The target is EcfA3, an ATP-binding subunit of a bacterial energy-coupling factor transporter. The site runs from a polar, charged patch, across a stretch of mixed character, to an exposed aromatic surface.

Target sequence: MEDYILKVEELNYNYSDGTHALKGINMNIKRGEVTAILGGNGVGKSTLFQNFNGILKPSSGRILFDNKPIDYSRKGIMKLRESIGIVFQDPDNQLFSASVYQDVSFGAVNMKLPEDEIRKRVDNALKRTGIEHLKDKPTHCLSFGQKKRVAIAGVLVMEPKVLILDEPTAGLDPMGVSEIMKLLVEMQKELGITIIIATHDIDIVPLYCDNVFVMKEGRVILQGNPKEVFAEKEVIRKVNLRLPRIGHLMEILKEKDGFVFDELDLTIGQARKTINSWKNKIFND

Starting binder, a 67-residue design with four helices: SRERVIAKARYLAVFFLIYNEYKLLEKSLDRFRKIFGLTEEEFLKIAEDMPPDYREEFKKIVRRYFR

A model of the two together, with the target as the first chain:
Amino acid sequence: MEDYILKVEELNYNYSDGTHALKGINMNIKRGEVTAILGGNGVGKSTLFQNFNGILKPSSGRILFDNKPIDYSRKGIMKLRESIGIVFQDPDNQLFSASVYQDVSFGAVNMKLPEDEIRKRVDNALKRTGIEHLKDKPTHCLSFGQKKRVAIAGVLVMEPKVLILDEPTAGLDPMGVSEIMKLLVEMQKELGITIIIATHDIDIVPLYCDNVFVMKEGRVILQGNPKEVFAEKEVIRKVNLRLPRIGHLMEILKEKDGFVFDELDLTIGQARKTINSWKNKIFND
Amino acid sequence: SRERVIAKARYLAVFFLIYNEYKLLEKSLDRFRKIFGLTEEEFLKIAEDMPPDYREEFKKIVRRYFR
Repeated sequence: MEDYILKVEELNYNYSDGTHALKGINMNIKRGEVTAILGGNGVGKSTLFQNFNGILKPSSGRILFDNKPIDYSRKGIMKLRESIGIVFQDPDNQLFSASVYQDVSFGAVNMKLPEDEIRKRVDNALKRTGIEHLKDKPTHCLSFGQKKRVAIAGVLVMEPKVLILDEPTAGLDPMGVSEIMKLLVEMQKELGITIIIATHDIDIVPLYCDNVFVMKEGRVILQGNPKEVFAEKEVIRKVNLRLPRIGHLMEILKEKDGFVFDELDLTIGQARKTINSWKNKIFND
Repeated sequence: SRERVIAKARYLAVFFLIYNEYKLLEKSLDRFRKIFGLTEEEFLKIAEDMPPDYREEFKKIVRRYFR
């Protein structure tokens, strides 16, 4: 039986200005896995995330968190926001304190946790994000990537079950992209946290994500694991997405150069395995 | 995008309201006004899509801030 931490059933959202931003969304988020949400600007990703953490209430349809309907009372929303954290693309407007330690501790202090529990959570969050050596530094002195880690740590102190990241790799060089994605996967594996990523960095999806949803104009138009989603090439092109670069290469080899491949390879490792299998098959004959 | 700015502003406003952090909420309003040019009308529209328990409280704070 599939285990879902979020179940979204016929979700519609109309803003007060009349914009119909979400149009009958059906989406189930697997617990403890990494899910990517793909789509261009204006397709409803931000509206979707605000519905997940209770900032917005569905116009119709419903959301189940941990198999219970969302409680939109003040107390219900408070508990939900502690369980579902959002890290935005630009961290500068999410950091309000003079020092890293102060910024990271903020959520735990406001939950009115005992002082020893606050210290324990903050120390752990700083260690997991690799910024414990920065704890006394002013936040304005940090690099863009370091600020992202502070923002992640500041959510982690509330010990969320779900971490939502809006474009976590945007503005990072290739090393920074690798480092942030490995950090997220390590947290997912070690803490069992469910991770949801809004991204248009297509090449990270088959490397780091277990599940994919593609959104267009407030609708989910594709879903599945990365291979299933990127196999739908016509649909992917219609929403102005590209295949991962390895997938594009393997498609060219199949379509233009006559190779026969059983599966769509989306990573260097997958492609290497396929090529070695083909080589071994020929030599054994 | 303007949608992401509005979403962040709403998120932080609700966050600070939940914890009664009114000084930080005003700092947040000031930051979004100065950096992104959010207007009183835009903040009031942000309020209209908030949960009912926070909506009127936020509107009062916005109106006081812009008075």

The binder's first helix lies along the site, from target Asp166 and Glu167, past Phe88 and Arg81, to Phe96 and Phe106. All structures and binding outcomes here are computed; none is measured. Each variant is built on, and compared with, the working design, meaning the best binder so far.

Ala7Ile/Lys27Arg is predicted to bind more weakly. In the starting binder, Ala7 rests against target Gln50, while Lys27 lies on target Phe96 and hydrogen-bonds to its backbone. The variant cannot be placed reliably, so crowding by the branched isoleucine is only a possibility. The starting binder remains the working design.

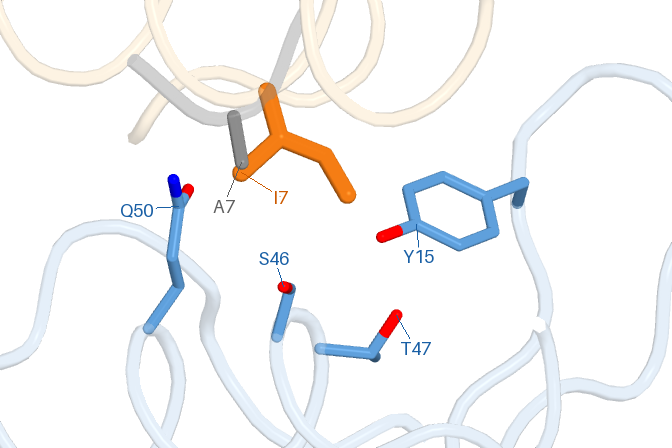
Ala7Ile near target Ser46, Thr47 and Gln50, with the old side chain gray, the new one orange and target residues blue. Only one of the repeated predictions is pictured each time, with dashes for its possible hydrogen bonds; some don't hold up in repeat predictions, and the text doesn't count them.

With Tyr11Ile/Lys27Phe/Asp53Tyr, predicted affinity decreases sharply. Binder Tyr11 normally nestles among target Arg81, Ile86 and Phe88, whereas binder Asp53 only grazes the target. Losing the central ring or the lysine's hydrogen bond could be costly, but no dependable complex emerges to tell these apart. The variant is dropped.

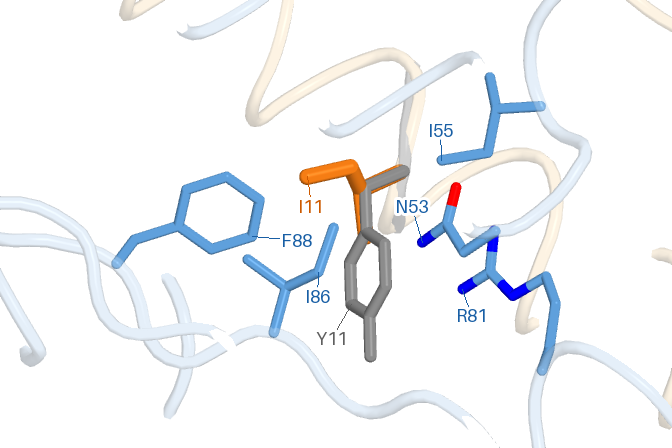
Tyr11Ile overlaid on the earlier pose, among target Ile55, Arg81, Ile86 and Phe88.

Lys8Ala/Phe15Tyr/Leu24Met is predicted to bind more tightly and becomes the working design. Binder Ala8 still touches target Phe88 and Asn93, though the lysine's hydrogen bond to the target Asp90 backbone is gone. Binder Tyr15 keeps target Phe106 but loses Arg81. Binder Met24 reaches target Phe96 as well as Phe106, plausibly because its flexible chain fits well against aromatic rings, although no substitution can be credited alone.

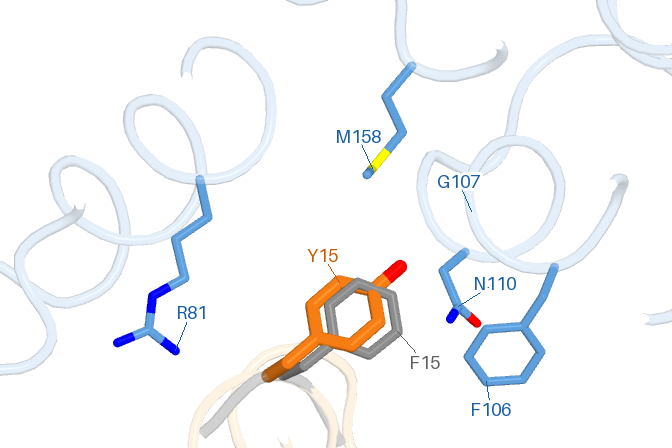
Phe15Tyr beside target Arg81, Phe106 and Asn110.

Arg31Leu/Tyr54Gly is predicted to be strongly deleterious and is set aside. Binder Arg31 hydrogen-bonds to the backbone of target Asp92 and Leu95, which a leucine side chain cannot do. Glycine removes the ring lying against target Arg74 and may loosen the binder's fourth helix. Either could contribute, but the variant's position on the target is uncertain.

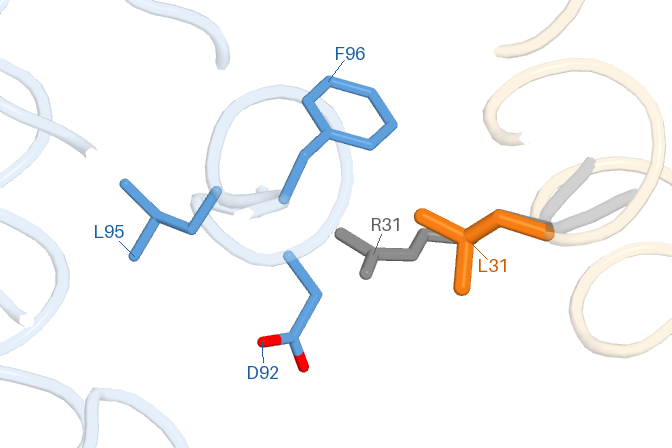
Arg31Leu superimposed on the earlier pose, facing target Asp92, Leu95 and Phe96.

For Leu17Ile/Lys45Gln, predicted affinity increases, and both substitutions are kept. Binder position 17 retains its backbone hydrogen bond to target Arg74. Binder Lys45 has no stable partner, but the glutamine replacing it hydrogen-bonds to target Ser16. Elsewhere, binder Tyr11 gains a hydrogen bond to target Arg81, and binder Glu21 slips off target Asn110. The new polar contacts may outweigh that loss.

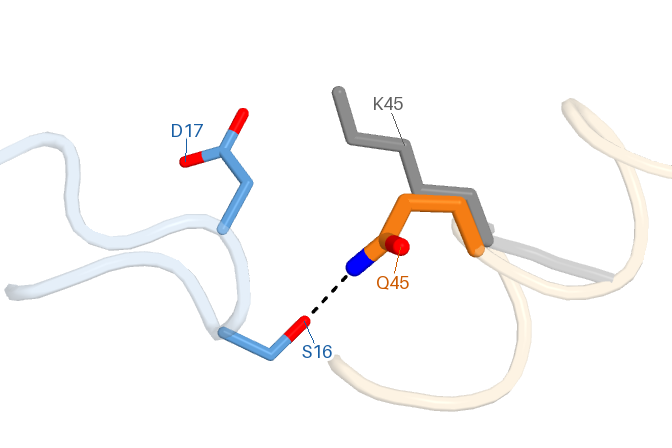
Lys45Gln next to target Ser16 and Asp17.

Ile18Gln is predicted to be beneficial and joins the working design. Isoleucine offers only nonpolar contact, with target Ile77 and Met78. Glutamine keeps Met78 and both leans on and hydrogen-bonds to target Arg81. Binder Tyr19 also engages that arginine as binder Tyr11 gives up its hydrogen bond, and binder Glu21 returns to target Asn110. An amide that can accept a hydrogen bond from arginine seems well suited here.

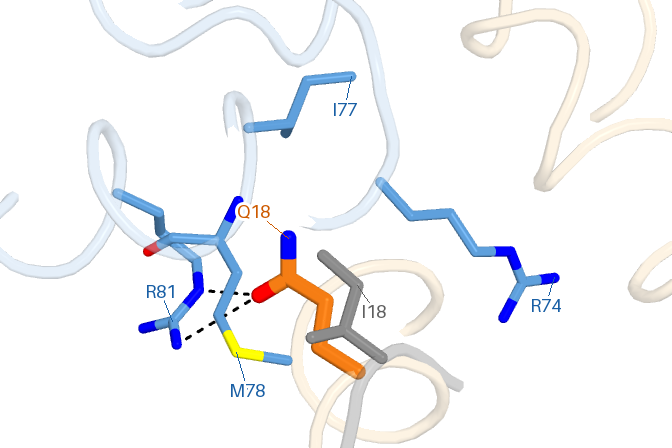
Ile18Gln with target Arg74, Ile77, Met78 and Arg81.

Glu21Gly/Ser28Ala/Asp49Leu is predicted to bind far more weakly and is discarded. In the working design, Glu21 meets target Phe106 and Asn110, Ser28 meets target Phe96, and Asp49 hydrogen-bonds to target Tyr13 and Ser16. The variant trims two side chains and makes the third nonpolar. It yields no trustworthy binding arrangement, so the cause stays open.

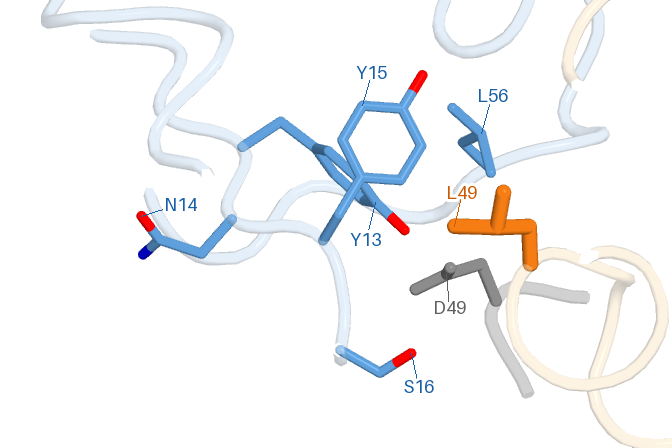
Asp49Leu placed on the earlier pose, near target Tyr13, Tyr15 and Ser16.

Glu3Met/Glu21Ala is predicted to be severely damaging and is not retained. Binder Glu3 only brushes target Gly42, and methionine finds no lasting contact. Binder Ala21 keeps target Phe106 but falls short of Asn110. The whole binder shifts, and its Arg4 loses contact with target Gln89 and packing against Asp166, suggesting that the harm spreads beyond the substituted positions.

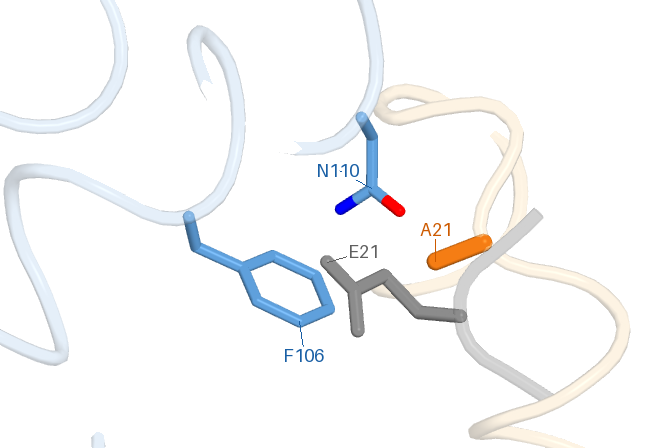
Glu21Ala near target Phe106 and Asn110, with the old binder overlaid on the new pose.

With Ala8Phe, predicted affinity decreases steeply, so alanine stays. The ring keeps target Phe88 and Asn93 and adds Gln94. However, binder Arg4, Tyr11 and Gln18 lose packing against target Gln89, Ile86 and Arg81, respectively. A rigid, bulky side chain here probably disturbs the seating of the entire helix.

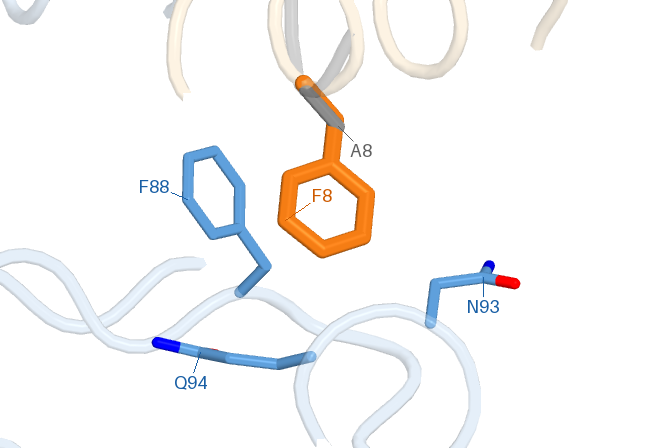
Ala8Phe against target Phe88, Asn93 and Gln94.

Met50Phe is predicted to bind more weakly and is dropped. Both side chains merely skim target Ile55. Binder Glu3 and Ala7 gain hydrogen bonds, but binder Gln18 and Tyr19 lose packing against target Arg81, and Tyr19 its hydrogen bond there too. These distant changes may matter; the local contacts do not explain the result.

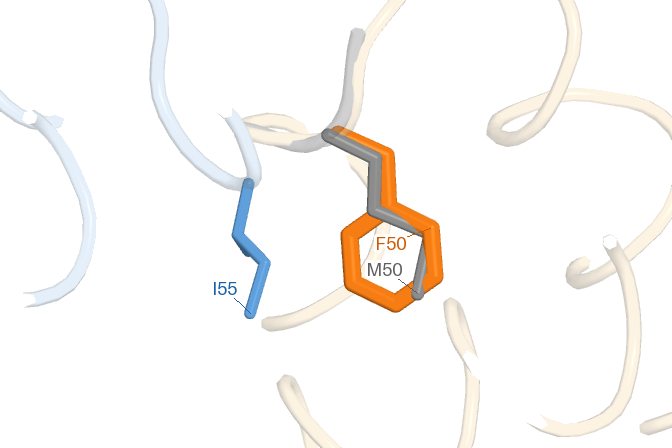
Met50Phe beside target Ile55.

Arg4Tyr/Tyr11Phe/Phe16Thr is predicted to be highly deleterious, leaving the working design unchanged. Binder Tyr4 touches target Ser46 and Asp166 but lacks the arginine's salt bridge to Asp166 and hydrogen bond to Gln89. Binder Phe11 holds target Ile86 and Phe88 while losing Ile55 and Arg81. Binder Thr16 no longer reaches target Phe96 or Phe106. Losses all along the helix likely add up.

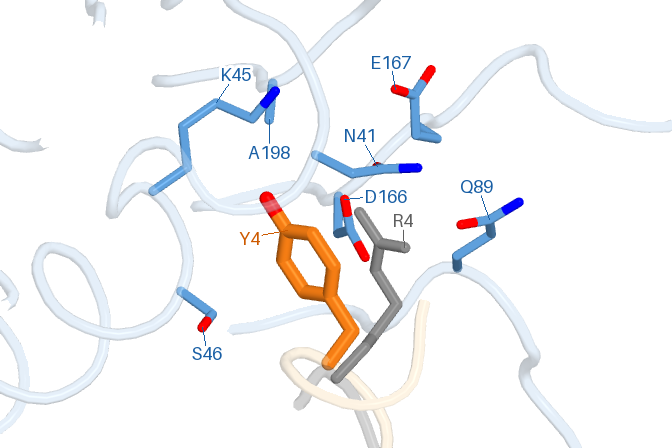
Arg4Tyr among target Ser46, Gln89, Asp166 and Glu167.

For Gln18His/Asp53Tyr, predicted affinity decreases, and neither substitution is kept. Binder His18 stays on target Met78 but leaves Arg81, as does binder Tyr19. Binder Tyr53 lies against target Arg74 without the hydrogen bonds that aspartate makes in the working design. Poorer polar pairing with either arginine could be responsible.

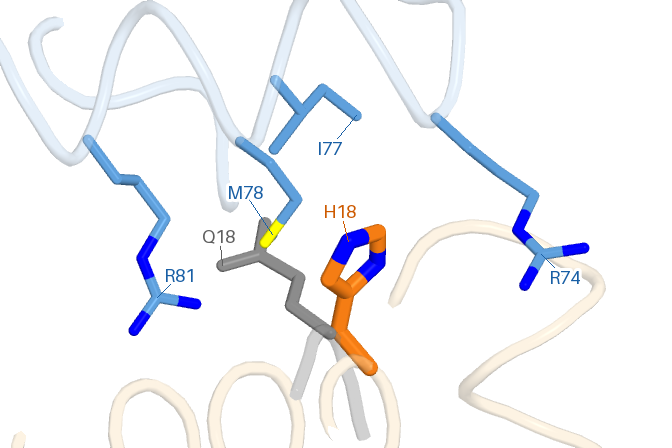
Gln18His near target Arg74, Met78 and Arg81.

Leu12His/Glu21Arg is predicted to be advantageous, and the pair is carried forward. Binder Leu12 touches only target Phe96; histidine adds target Phe88, Gln94 and a hydrogen bond to the Asn93 backbone. Binder Arg21 preserves packing against target Phe106 and Asn110 and hydrogen-bonds to the latter, as binder Tyr15 now does. Binder Gln18 loses packing against target Arg81 but keeps its hydrogen bond. Both new side chains combine packing with hydrogen bonding, which may explain their joint effect.

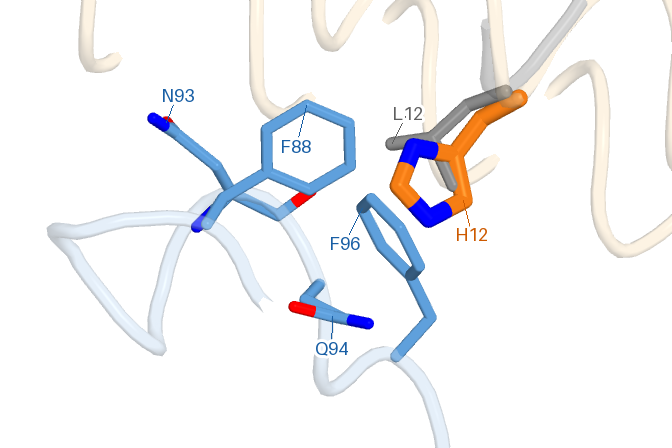
Leu12His among target Phe88, Asn93, Gln94 and Phe96.

Arg4Tyr, now on its own, is predicted to bind more weakly, so arginine stays. Despite the like charge of nearby target Lys45, the arginine forms salt bridges with target Asp166 and Glu167 and hydrogen-bonds to Asn41 and Gln89. Tyrosine simply rests against target Ser46 and Asp166, and binder Tyr19 loses its hydrogen bond to target Arg81. This acidic patch appears to prefer a positive charge.

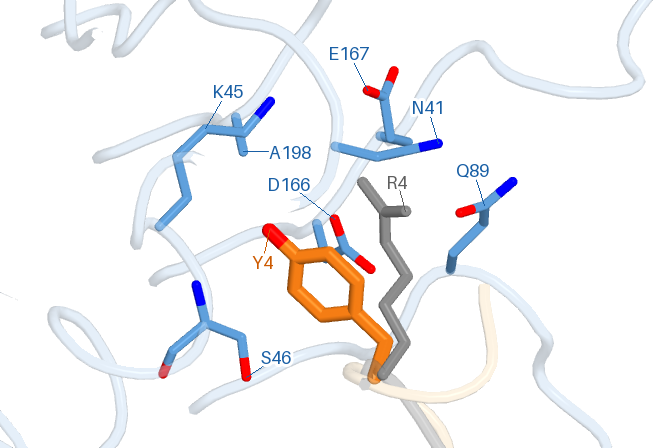
Arg4Tyr with target Asn41, Lys45, Gln89, Asp166 and Glu167.

Gln18Phe/Glu48Asp is predicted to be damaging and is not adopted. Phenylalanine spreads over target Arg74, Lys75 and Met78 but forfeits the hydrogen bond to Arg81. Binder Tyr11, His12 and Phe16 also lose some packing. Binder position 48 hardly reaches target Ser16 in either form, making position 18 the likelier cause.

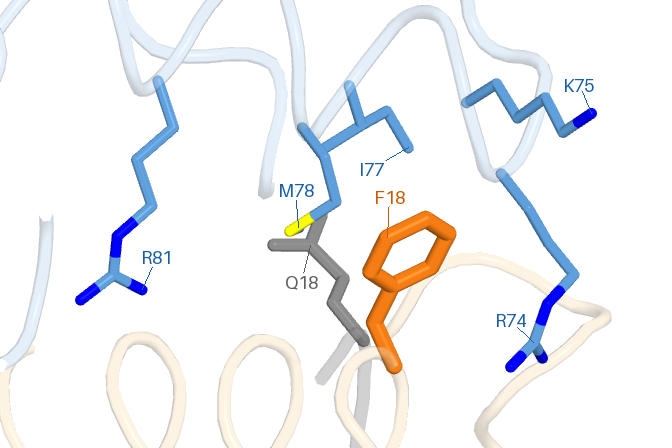
Gln18Phe beside target Arg74, Lys75, Met78 and Arg81.

The best design carries Lys8Ala/Leu12His/Phe15Tyr/Leu17Ile/Ile18Gln/Glu21Arg/Leu24Met/Lys45Gln. It is predicted to bind far more tightly than the starting binder, with a confidently modelled interface.

Final sequence: SRERVIAAARYHAVYFIQYNRYKMLEKSLDRFRKIFGLTEEEFLQIAEDMPPDYREEFKKIVRRYFR

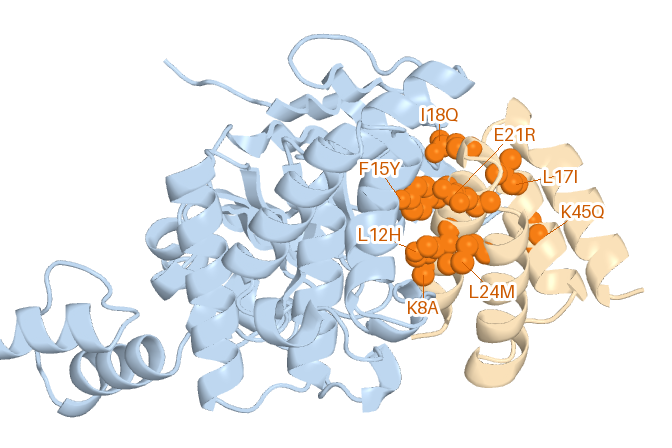
The final complex, with the target pale blue, the binder pale orange and side chains that differ from the start as orange spheres.

The predictions favor a closely seated first helix with polar groups matched to the target. Single substitutions give the clearest guidance: arginine at binder position 4 for target Asp166 and Glu167, alanine over a bulky ring at 8, and glutamine at 18 for target Arg81. Combined substitutions support side chains that both pack and hydrogen-bond, as in binder His12, Tyr15 and Arg21, along with flexible, nonpolar Met24 and polar Gln45.

Binder Tyr11 and Phe16 supply aromatic packing, while Arg31 and Asp49 supply hydrogen bonds on the flanks, although none is varied alone. The predictions disfavor stripping these groups, shortening binder position 21, or placing aromatic rings at positions 4, 8, 18 and 50.